Designing a minibinder against a Vitreoscilla chagasin family protein

The target is a putative chagasin family peptidase inhibitor (I42) from Vitreoscilla, possibly just one domain of it.

Target sequence: MKFVNRLAVLTLATVAASQAYAADDAKCPQTMKVGDTFEVSLETNASTGFQWQIHEKTDNVTVVSNRIQSSPSDSNMPLVGVPSQQLWVFKADAAGHAKIQLVYVRSWEADQVAKQWVCQNTITG

The starting binder is a helical protein of 63 residues: NKELETFMRFMRRQMRLGALSMEEFEDHMEHFMRRLERKGLEELFPELKELREEYEEYYYRNN

Predicted structure:
């Protein structure tokens, strides 16, 4: 039986994780109550093809909206070449552990994660 | 085409996560179609039609 070879391969595969820069999680609330919403604004530049997308989300959190907005300096006239903000709004639907992981990727090369944002907290009734 | 395979796998995963609105689907399609145009690969657009049909089935099943 060749069980040793399979274990060694699995071990090596788990060590070779992709590198990504962690985003500031100061915007992740430590706790939420059922019914709460919270917003996170993340810098994006759509001209590069990168967009923030959900990598993982627990079932007790719902995406209310995901929109790209202009720079805060001029909300009525987007400026060419200026980074935009991608605004995510989430809602706490049920008590329990909550996790949201966003990754900044191009959808045609989604294994190339440039940035990530991770929020974990507890939703209470 | 490797990028097409990656894009379709990515989009199908987003559908499974329940986090892909019609607006987001169209934004991803637009960006990738523009990339294919810049590379002269419009011949791949019919394969994206199949993905759009999959999204329509997903949308109606969940709405």
């Amino acid at each position: 039986m060749k069980f040793v070879n399979r274990l060694a391969v699995l071990t090596l595969a788990t060590v070779a994780a992709s590198q990504a820069y962690a985003a500031d999680d100061a915007k992740c609330p430590q706790t939420m109550k059922v019914g709460d919403t919270f917003e996170v604004s993340l810098e994006t530049n759509a001209s590069t093809g990168f967009q923030w997308q959900i990598h993982e989300k627990t079932d007790n959190v719902t995406v209310v909206s995901n929109r790209i907005q202009s720079s805060p300096s001029d909300s009525n006239m987007p400026l060419v070449g200026v980074p935009s903000q991608q605004l995510w709004v989430f809602k706490a639907d049920a008590a329990g552990h909550a996790k949201i992981q966003l990754v900044y990727v191009r959808s045609w090369e989604a294994d190339q994660v440039a940035k990530q944002w991770v929020c974990q907290n507890t939703i209470t009734g | 085409n490797k990028e097409l395979e990656t894009f379709m796998r990515f989009m199908r995963r987003q559908m499974r996560l329940g986090a892909l609105s019609m607006e987001e689907f169209e934004d991803h399609m637009e960006h990738f179609m523009r990339r294919l145009e810049r590379k002269g690969l419009e011949e791949l657009f019919p394969e994206l039609k199949e993905l759009r049909e999959e999204y329509e089935e997903y949308y109606y099943r969940n709405n």

The site includes target strand residues such as Gln53, Ile54, His55 and Asn66, and a loop containing Ser107 and Trp108. All structures and binding outcomes here come from computation, not measurement.

Every mutation is in the binder. Each mutant is built on and compared with the parent sequence, the best design so far, which changes only where stated.

1. Problem: What happens when Glu43, in the third helix, is changed to Lys?

Solution: Predicted binding is about the same. Neither side chain keeps steady contact with the target, which probably explains why reversing the charge matters so little.

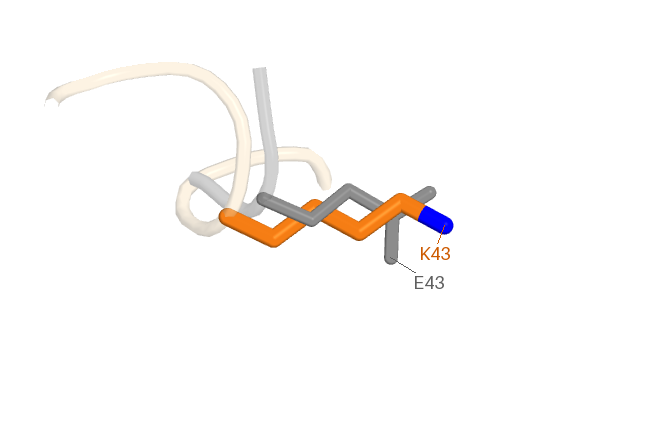
Glu43 to Lys, with the old side chain gray and the new one orange; target residues, blue in these close-ups, are too distant to appear. These views use one predicted model apiece and draw its polar contacts as dashes; only those that persist from model to model count as bonds in the text.

2. Problem: How does the binder respond to Arg13 to Asn with Arg35 to Gln?

Solution: The mutant comes out level in the prediction. Asn13, in the first helix, loses arginine's hydrogen bond to the target's His55 backbone, while Gln35, in the second, still rests against target Trp108. Binder His31 gains a hydrogen bond to the target's Ala46 backbone, as it did in the previous mutant.

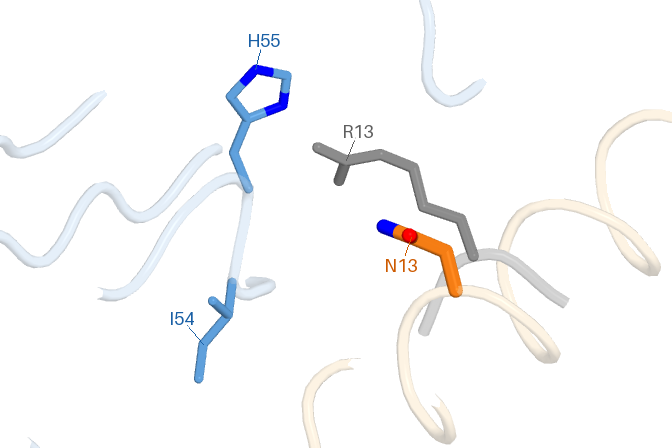
Arg13 to Asn, beside target Ile54 and His55.

3. Problem: What follows from Asp27 to His with His28 to Asn, in the second helix?

Solution: The pair is predicted to improve binding, and this mutant becomes the parent sequence. Asp27 only grazed target Gln51, whereas His27 lies against it and target Ala46. His28 hydrogen-bonded to target Gln53; Asn28 bonds to target Gln51 and Ser107, its amide able both to donate and to accept. Binder His31 also settles against target Ser47 and Gly49. Neither mutation can be credited alone.

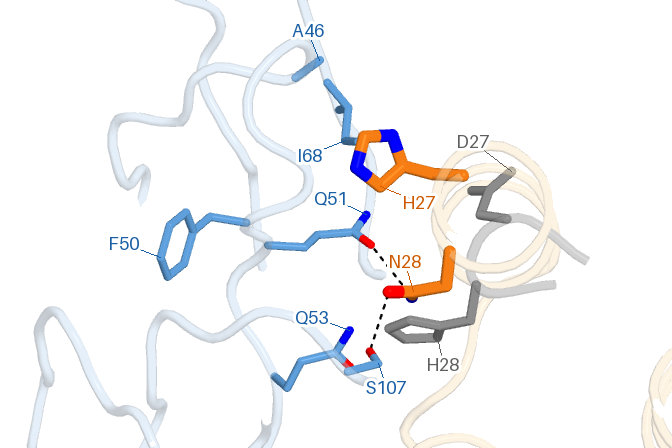
Asp27 to His and His28 to Asn, near target Ala46, Gln51, Gln53 and Ser107.

4. Problem: What is the effect of Leu17 to Ser, in the first helix?

Solution: It is predicted to weaken binding. Leucine makes a hydrophobic contact with target Ile54, while serine has no steady partner and the binder docks differently. Serine is probably too small and polar to cover the isoleucine.

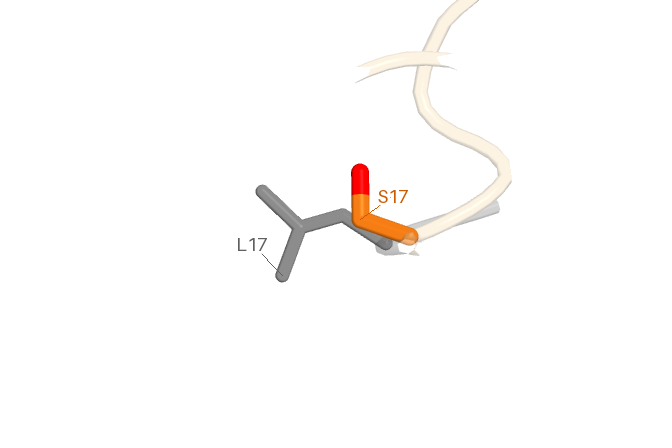
Leu17 to Ser, with the designs overlaid and no target residue near enough to draw.

5. Problem: How does Arg13 to Lys with Glu23 to Asp fare?

Solution: The prediction hardly moves. Lysine, also long and positive, keeps the hydrogen bond to the target's His55 backbone. Asp23, in the second helix, gives up only glancing contact with target Asn66, Arg67 and Ile68.

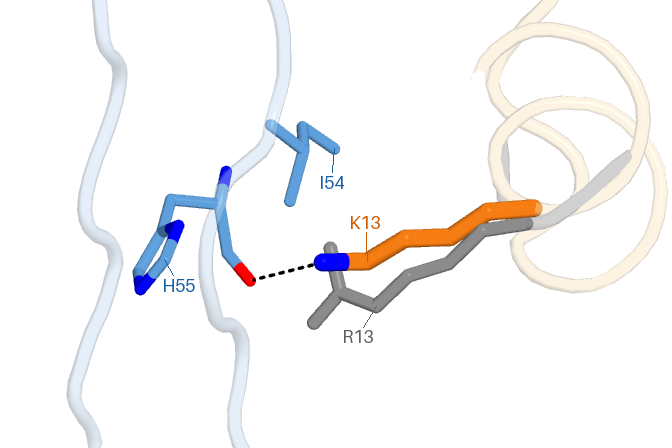
Arg13 to Lys, next to target Ile54 and His55.

6. Problem: What comes of Ala19 to Gly with His31 to Asp?

Solution: This mutant comes out far behind in the prediction. The binder shifts, and Gly19, in the loop between the first two helices, loses alanine's contact with target Ile54. His31 bonded to the target's Ala46 backbone and lay against its Ser47, Gly49 and Trp108. Asp31 instead forms a salt bridge with target Arg106, which apparently cannot offset the combined losses.

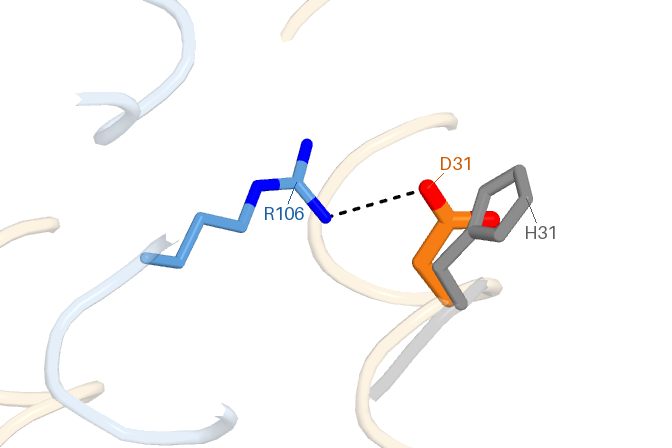
His31 to Asp in overlaid designs, with target Arg106.

7. Problem: And Met8 to Glu with Ala19 to Gly?

Solution: Binding is predicted to be greatly impaired, and no reliable docking emerges. Met8, in the first helix, had no steady target contact, but Ala19 touched target Ile54. Glycine removes that methyl group and loosens the backbone. It is a suspect in both mutants carrying it, though never tested alone.

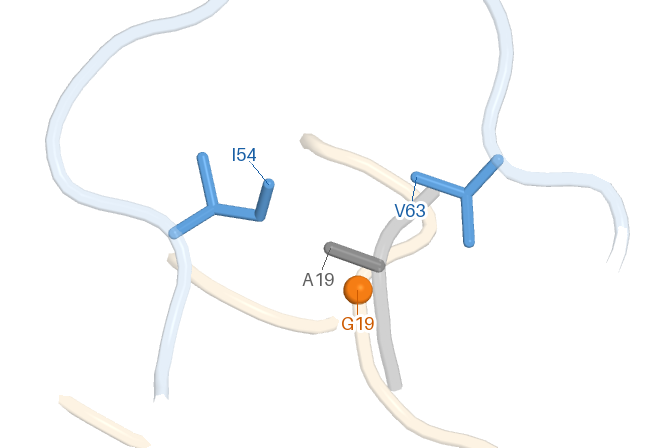
Ala19 to Gly, overlaid near target Ile54 and Val63.

8. Problem: What does Arg13 to His do?

Solution: The mutant falls far behind in the prediction. Arginine bonded to the target's His55 backbone, and with histidine the binder cannot be placed confidently. The shorter side chain may not reach that backbone.

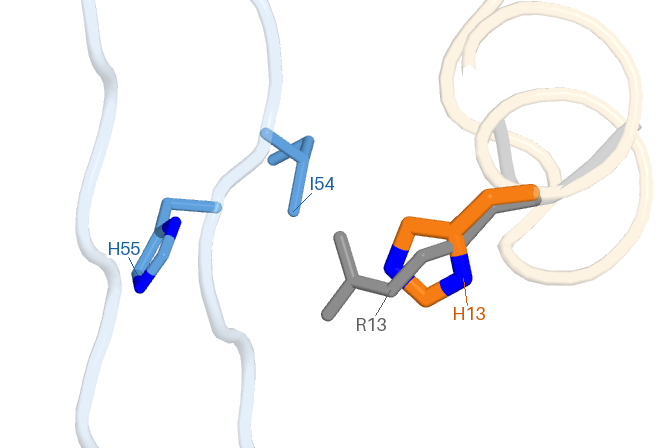
Arg13 to His, overlaid beside target Ile54 and His55.

9. Problem: What results from Ala19 to Tyr with His27 to Tyr?

Solution: The pair is predicted to weaken binding severely, leaving the binder's position uncertain. Ala19 sat against target Ile54, and His27 against target Ala46 and Gln51. A larger ring could crowd either spot.

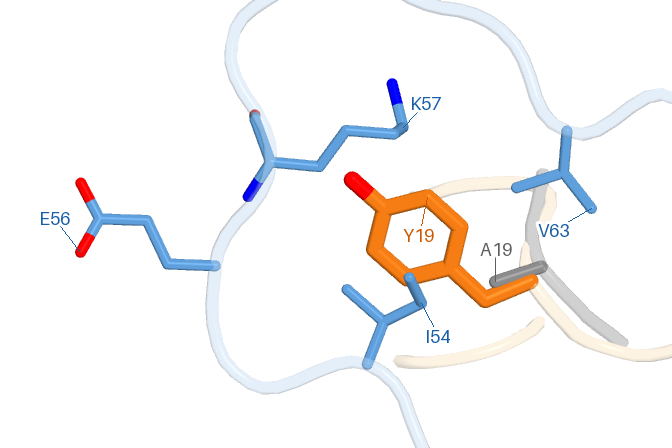
Ala19 to Tyr, overlaid near target Ile54, Glu56, Lys57 and Val63.

10. Problem: How does Leu17 to Tyr with Asn28 to Met compare?

Solution: It comes out behind in the prediction. Tyr17 keeps the contact with target Ile54 and reaches target Lys57. Met28 touches target Gln51 but loses asparagine's hydrogen bonds to that residue and to target Ser107. That loss may outweigh the contacts gained, although the mutations are not separated.

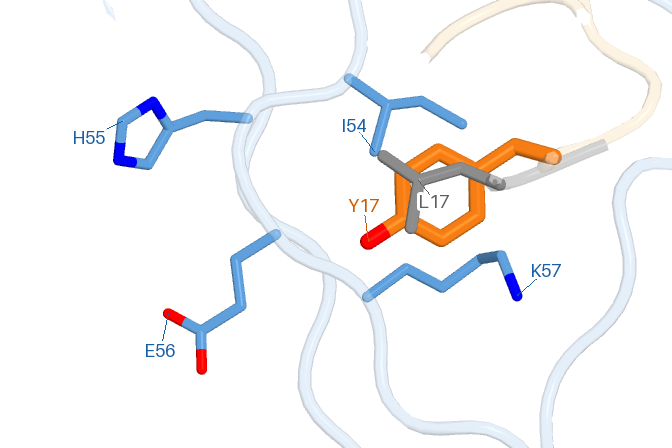
Leu17 to Tyr, alongside target Ile54, His55, Glu56 and Lys57.

11. Problem: What does Arg13 to Asn do alone, in the current parent sequence?

Solution: It is predicted to impair binding sharply, with no dependable docking. Asparagine may be too short to replace arginine's bond to the target's His55 backbone. Yet mutant 2 tolerated that loss with different residues at 27, 28 and 35, so context seems to matter. The contacts do not show why.

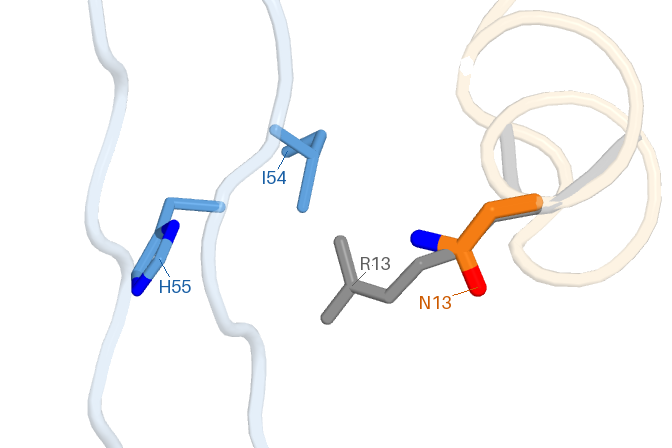
Arg13 to Asn, overlaid by target Ile54 and His55.

12. Problem: What happens with Gln14 to Met and Glu24 to Asp?

Solution: Predicted binding weakens. Gln14, in the first helix, hydrogen-bonded to the target's Ile54 backbone. Glu24, in the second, touched target Gln51 and bonded to target Asn66. The binder now sits differently, with Met14 brushing target Ala46 and Ser47 and Asp24 bonding to that serine. Losing the original polar anchors may let it slide.

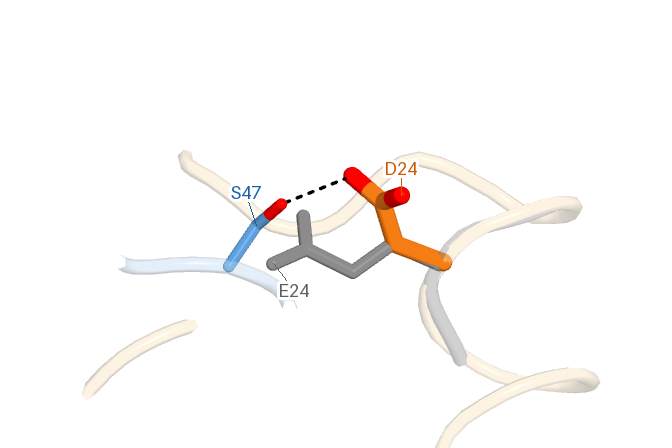
Glu24 to Asp in overlaid designs, with target Ser47.

13. Problem: What about Gln14 to Phe alone?

Solution: The prediction puts it behind. Phenylalanine's side chain cannot hydrogen-bond to the target's Ile54 backbone, and it lies against target Ala46 and Ser47 in an altered docking. Glutamine's amide probably helps set the binder's position.

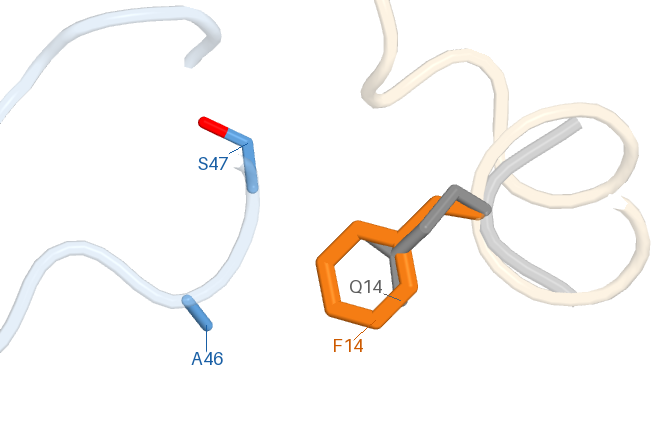
Gln14 to Phe in overlaid designs, near target Ala46 and Ser47.

14. Problem: How does Phe7 to Leu with Glu23 to Gly perform?

Solution: Binding is predicted to be essentially unchanged. Leu7, in the first helix, covers target Ser107 and Trp108 as phenylalanine did, suggesting that an aromatic ring is optional. Position 23 swaps its faint contacts for another with target Gln51.

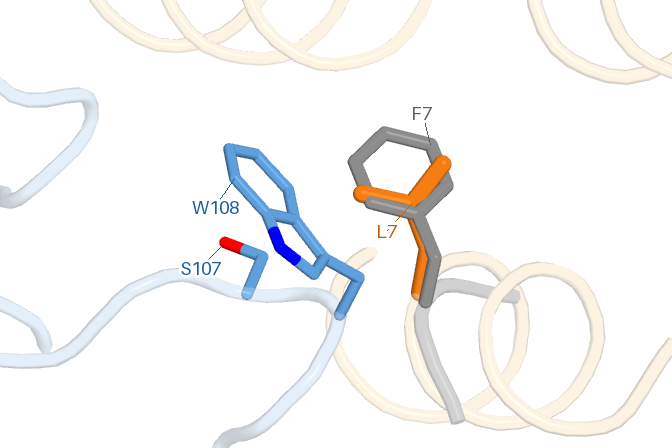
Phe7 to Leu, against target Ser107 and Trp108.

15. Problem: What is the result of Thr6 to Lys with Gln14 to Met?

Solution: The mutant roughly ties in the prediction, though it docks differently. Lys6, in the first helix, keeps threonine's contact with target Trp108 and adds target Ser107. Met14 trades the bond to the target's Ile54 backbone for contact with its Ser47. Lysine may compensate, but every replacement of Gln14 has come with a shifted binder.

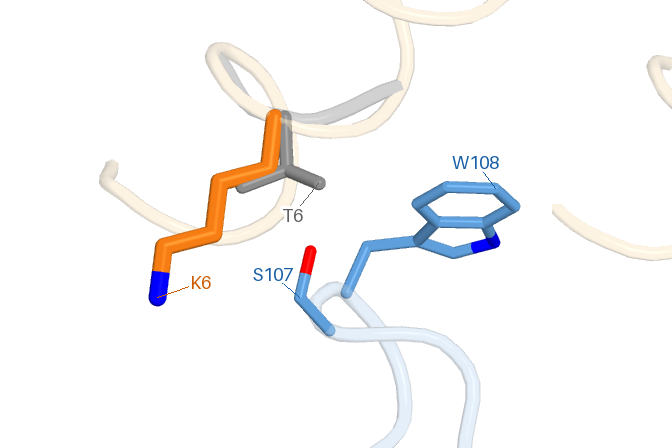
Thr6 to Lys in overlaid designs, by target Ser107 and Trp108.

16. Problem: What does Glu24 to Ile do?

Solution: It is predicted to strengthen binding greatly, giving a new parent sequence. Isoleucine gives up the hydrogen bond to target Asn66 but nestles against target Gln51, Asn66 and Ile68. Binder Ala19 gains a backbone hydrogen bond to target Asn66 and contact with target Trp88, while binder Gln14 meets target Gln53. A branched hydrophobic side chain probably suits this patch because it packs closely without burying a charge.

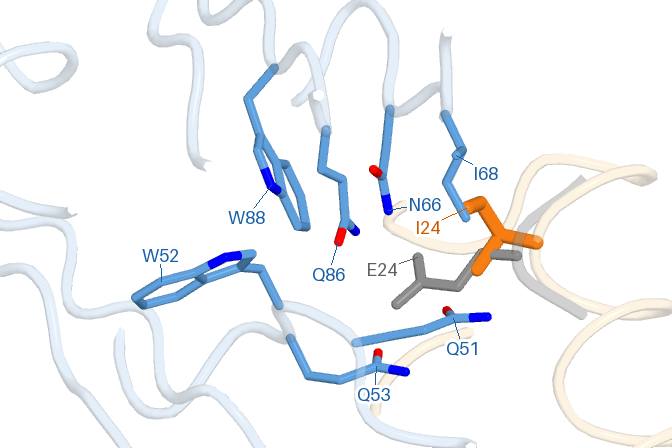
Glu24 to Ile, among target Gln51, Gln53, Asn66, Ile68 and Trp88.

17. Problem: What follows from Arg13 to Tyr with Glu23 to Gln?

Solution: This mutant comes out ahead in the prediction and becomes the parent sequence. Arg13 had been bonding to the target's backbone at Ile54 and His55, and Tyr13 keeps the latter bond. Gln23 retains the bond Glu23 had formed to the target's Ile68 backbone and adds packing against target Arg67 and Ile68. That packing may explain the gain, but neither mutation is isolated.

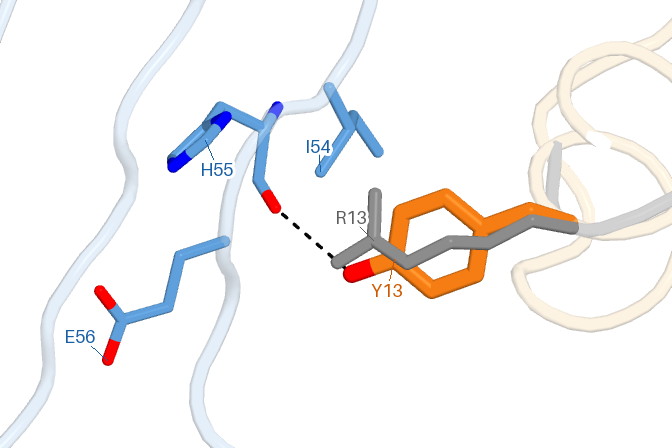
Arg13 to Tyr, beside target Ile54, His55 and Glu56.

18. Problem: How does Met22 to Arg with Tyr58 to His fare?

Solution: The prediction shows little difference. Neither position, in the second and third helices respectively, steadily touches the target before or after.

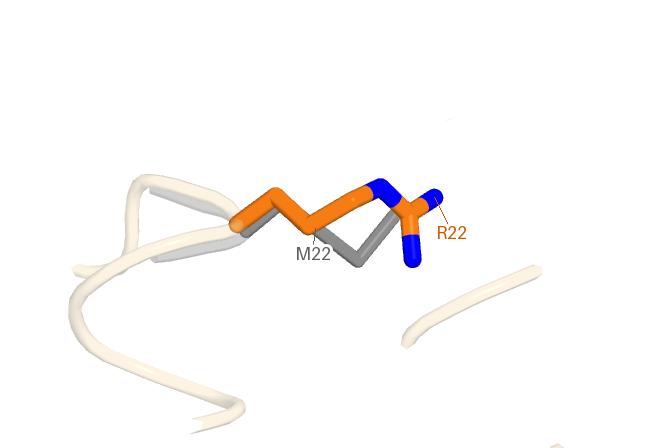
Met22 to Arg, with no target residue close enough to draw.

The best design overall is mutant 17, which carries Arg13 to Tyr, Glu23 to Gln, Glu24 to Ile, Asp27 to His and His28 to Asn. It comes out far ahead of the starting binder in the prediction, with a confidently modelled interface.

Final sequence: NKELETFMRFMRYQMRLGALSMQIFEHNMEHFMRRLERKGLEELFPELKELREEYEEYYYRNN

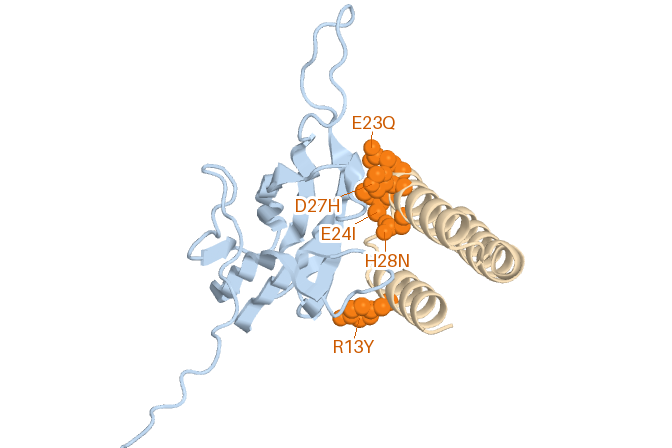
The final complex, with the target pale blue, the binder pale orange and the changed side chains as orange spheres.

The predictions favor a binder that combines hydrophobic packing with hydrogen bonds to the target's strands. The clearest preference is for Ile over Glu at binder position 24, against target Asn66 and Ile68. Nearby, they favor Gln23, His27 and a hydrogen-bonding Asn28, with His31 kept against target Ala46, Ser47 and Gly49. Along target Ile54 and His55, they favor a long hydrogen-bond donor at 13 (Tyr, Arg or Lys), Gln14, hydrophobic Leu17 and small Ala19. Binder Phe7, Phe10 and Phe32 cover the target loop around Ser107 and Trp108, and Leu appears acceptable at 7.

The predictions argue against His or Asn at 13 once His27 and Asn28 are present, Phe at 14 and Ser at 17. Less certainly, since each came in a pair, they disfavor Gly or Tyr at 19, Asp at 24 or 31, Tyr at 27 and Met at 28.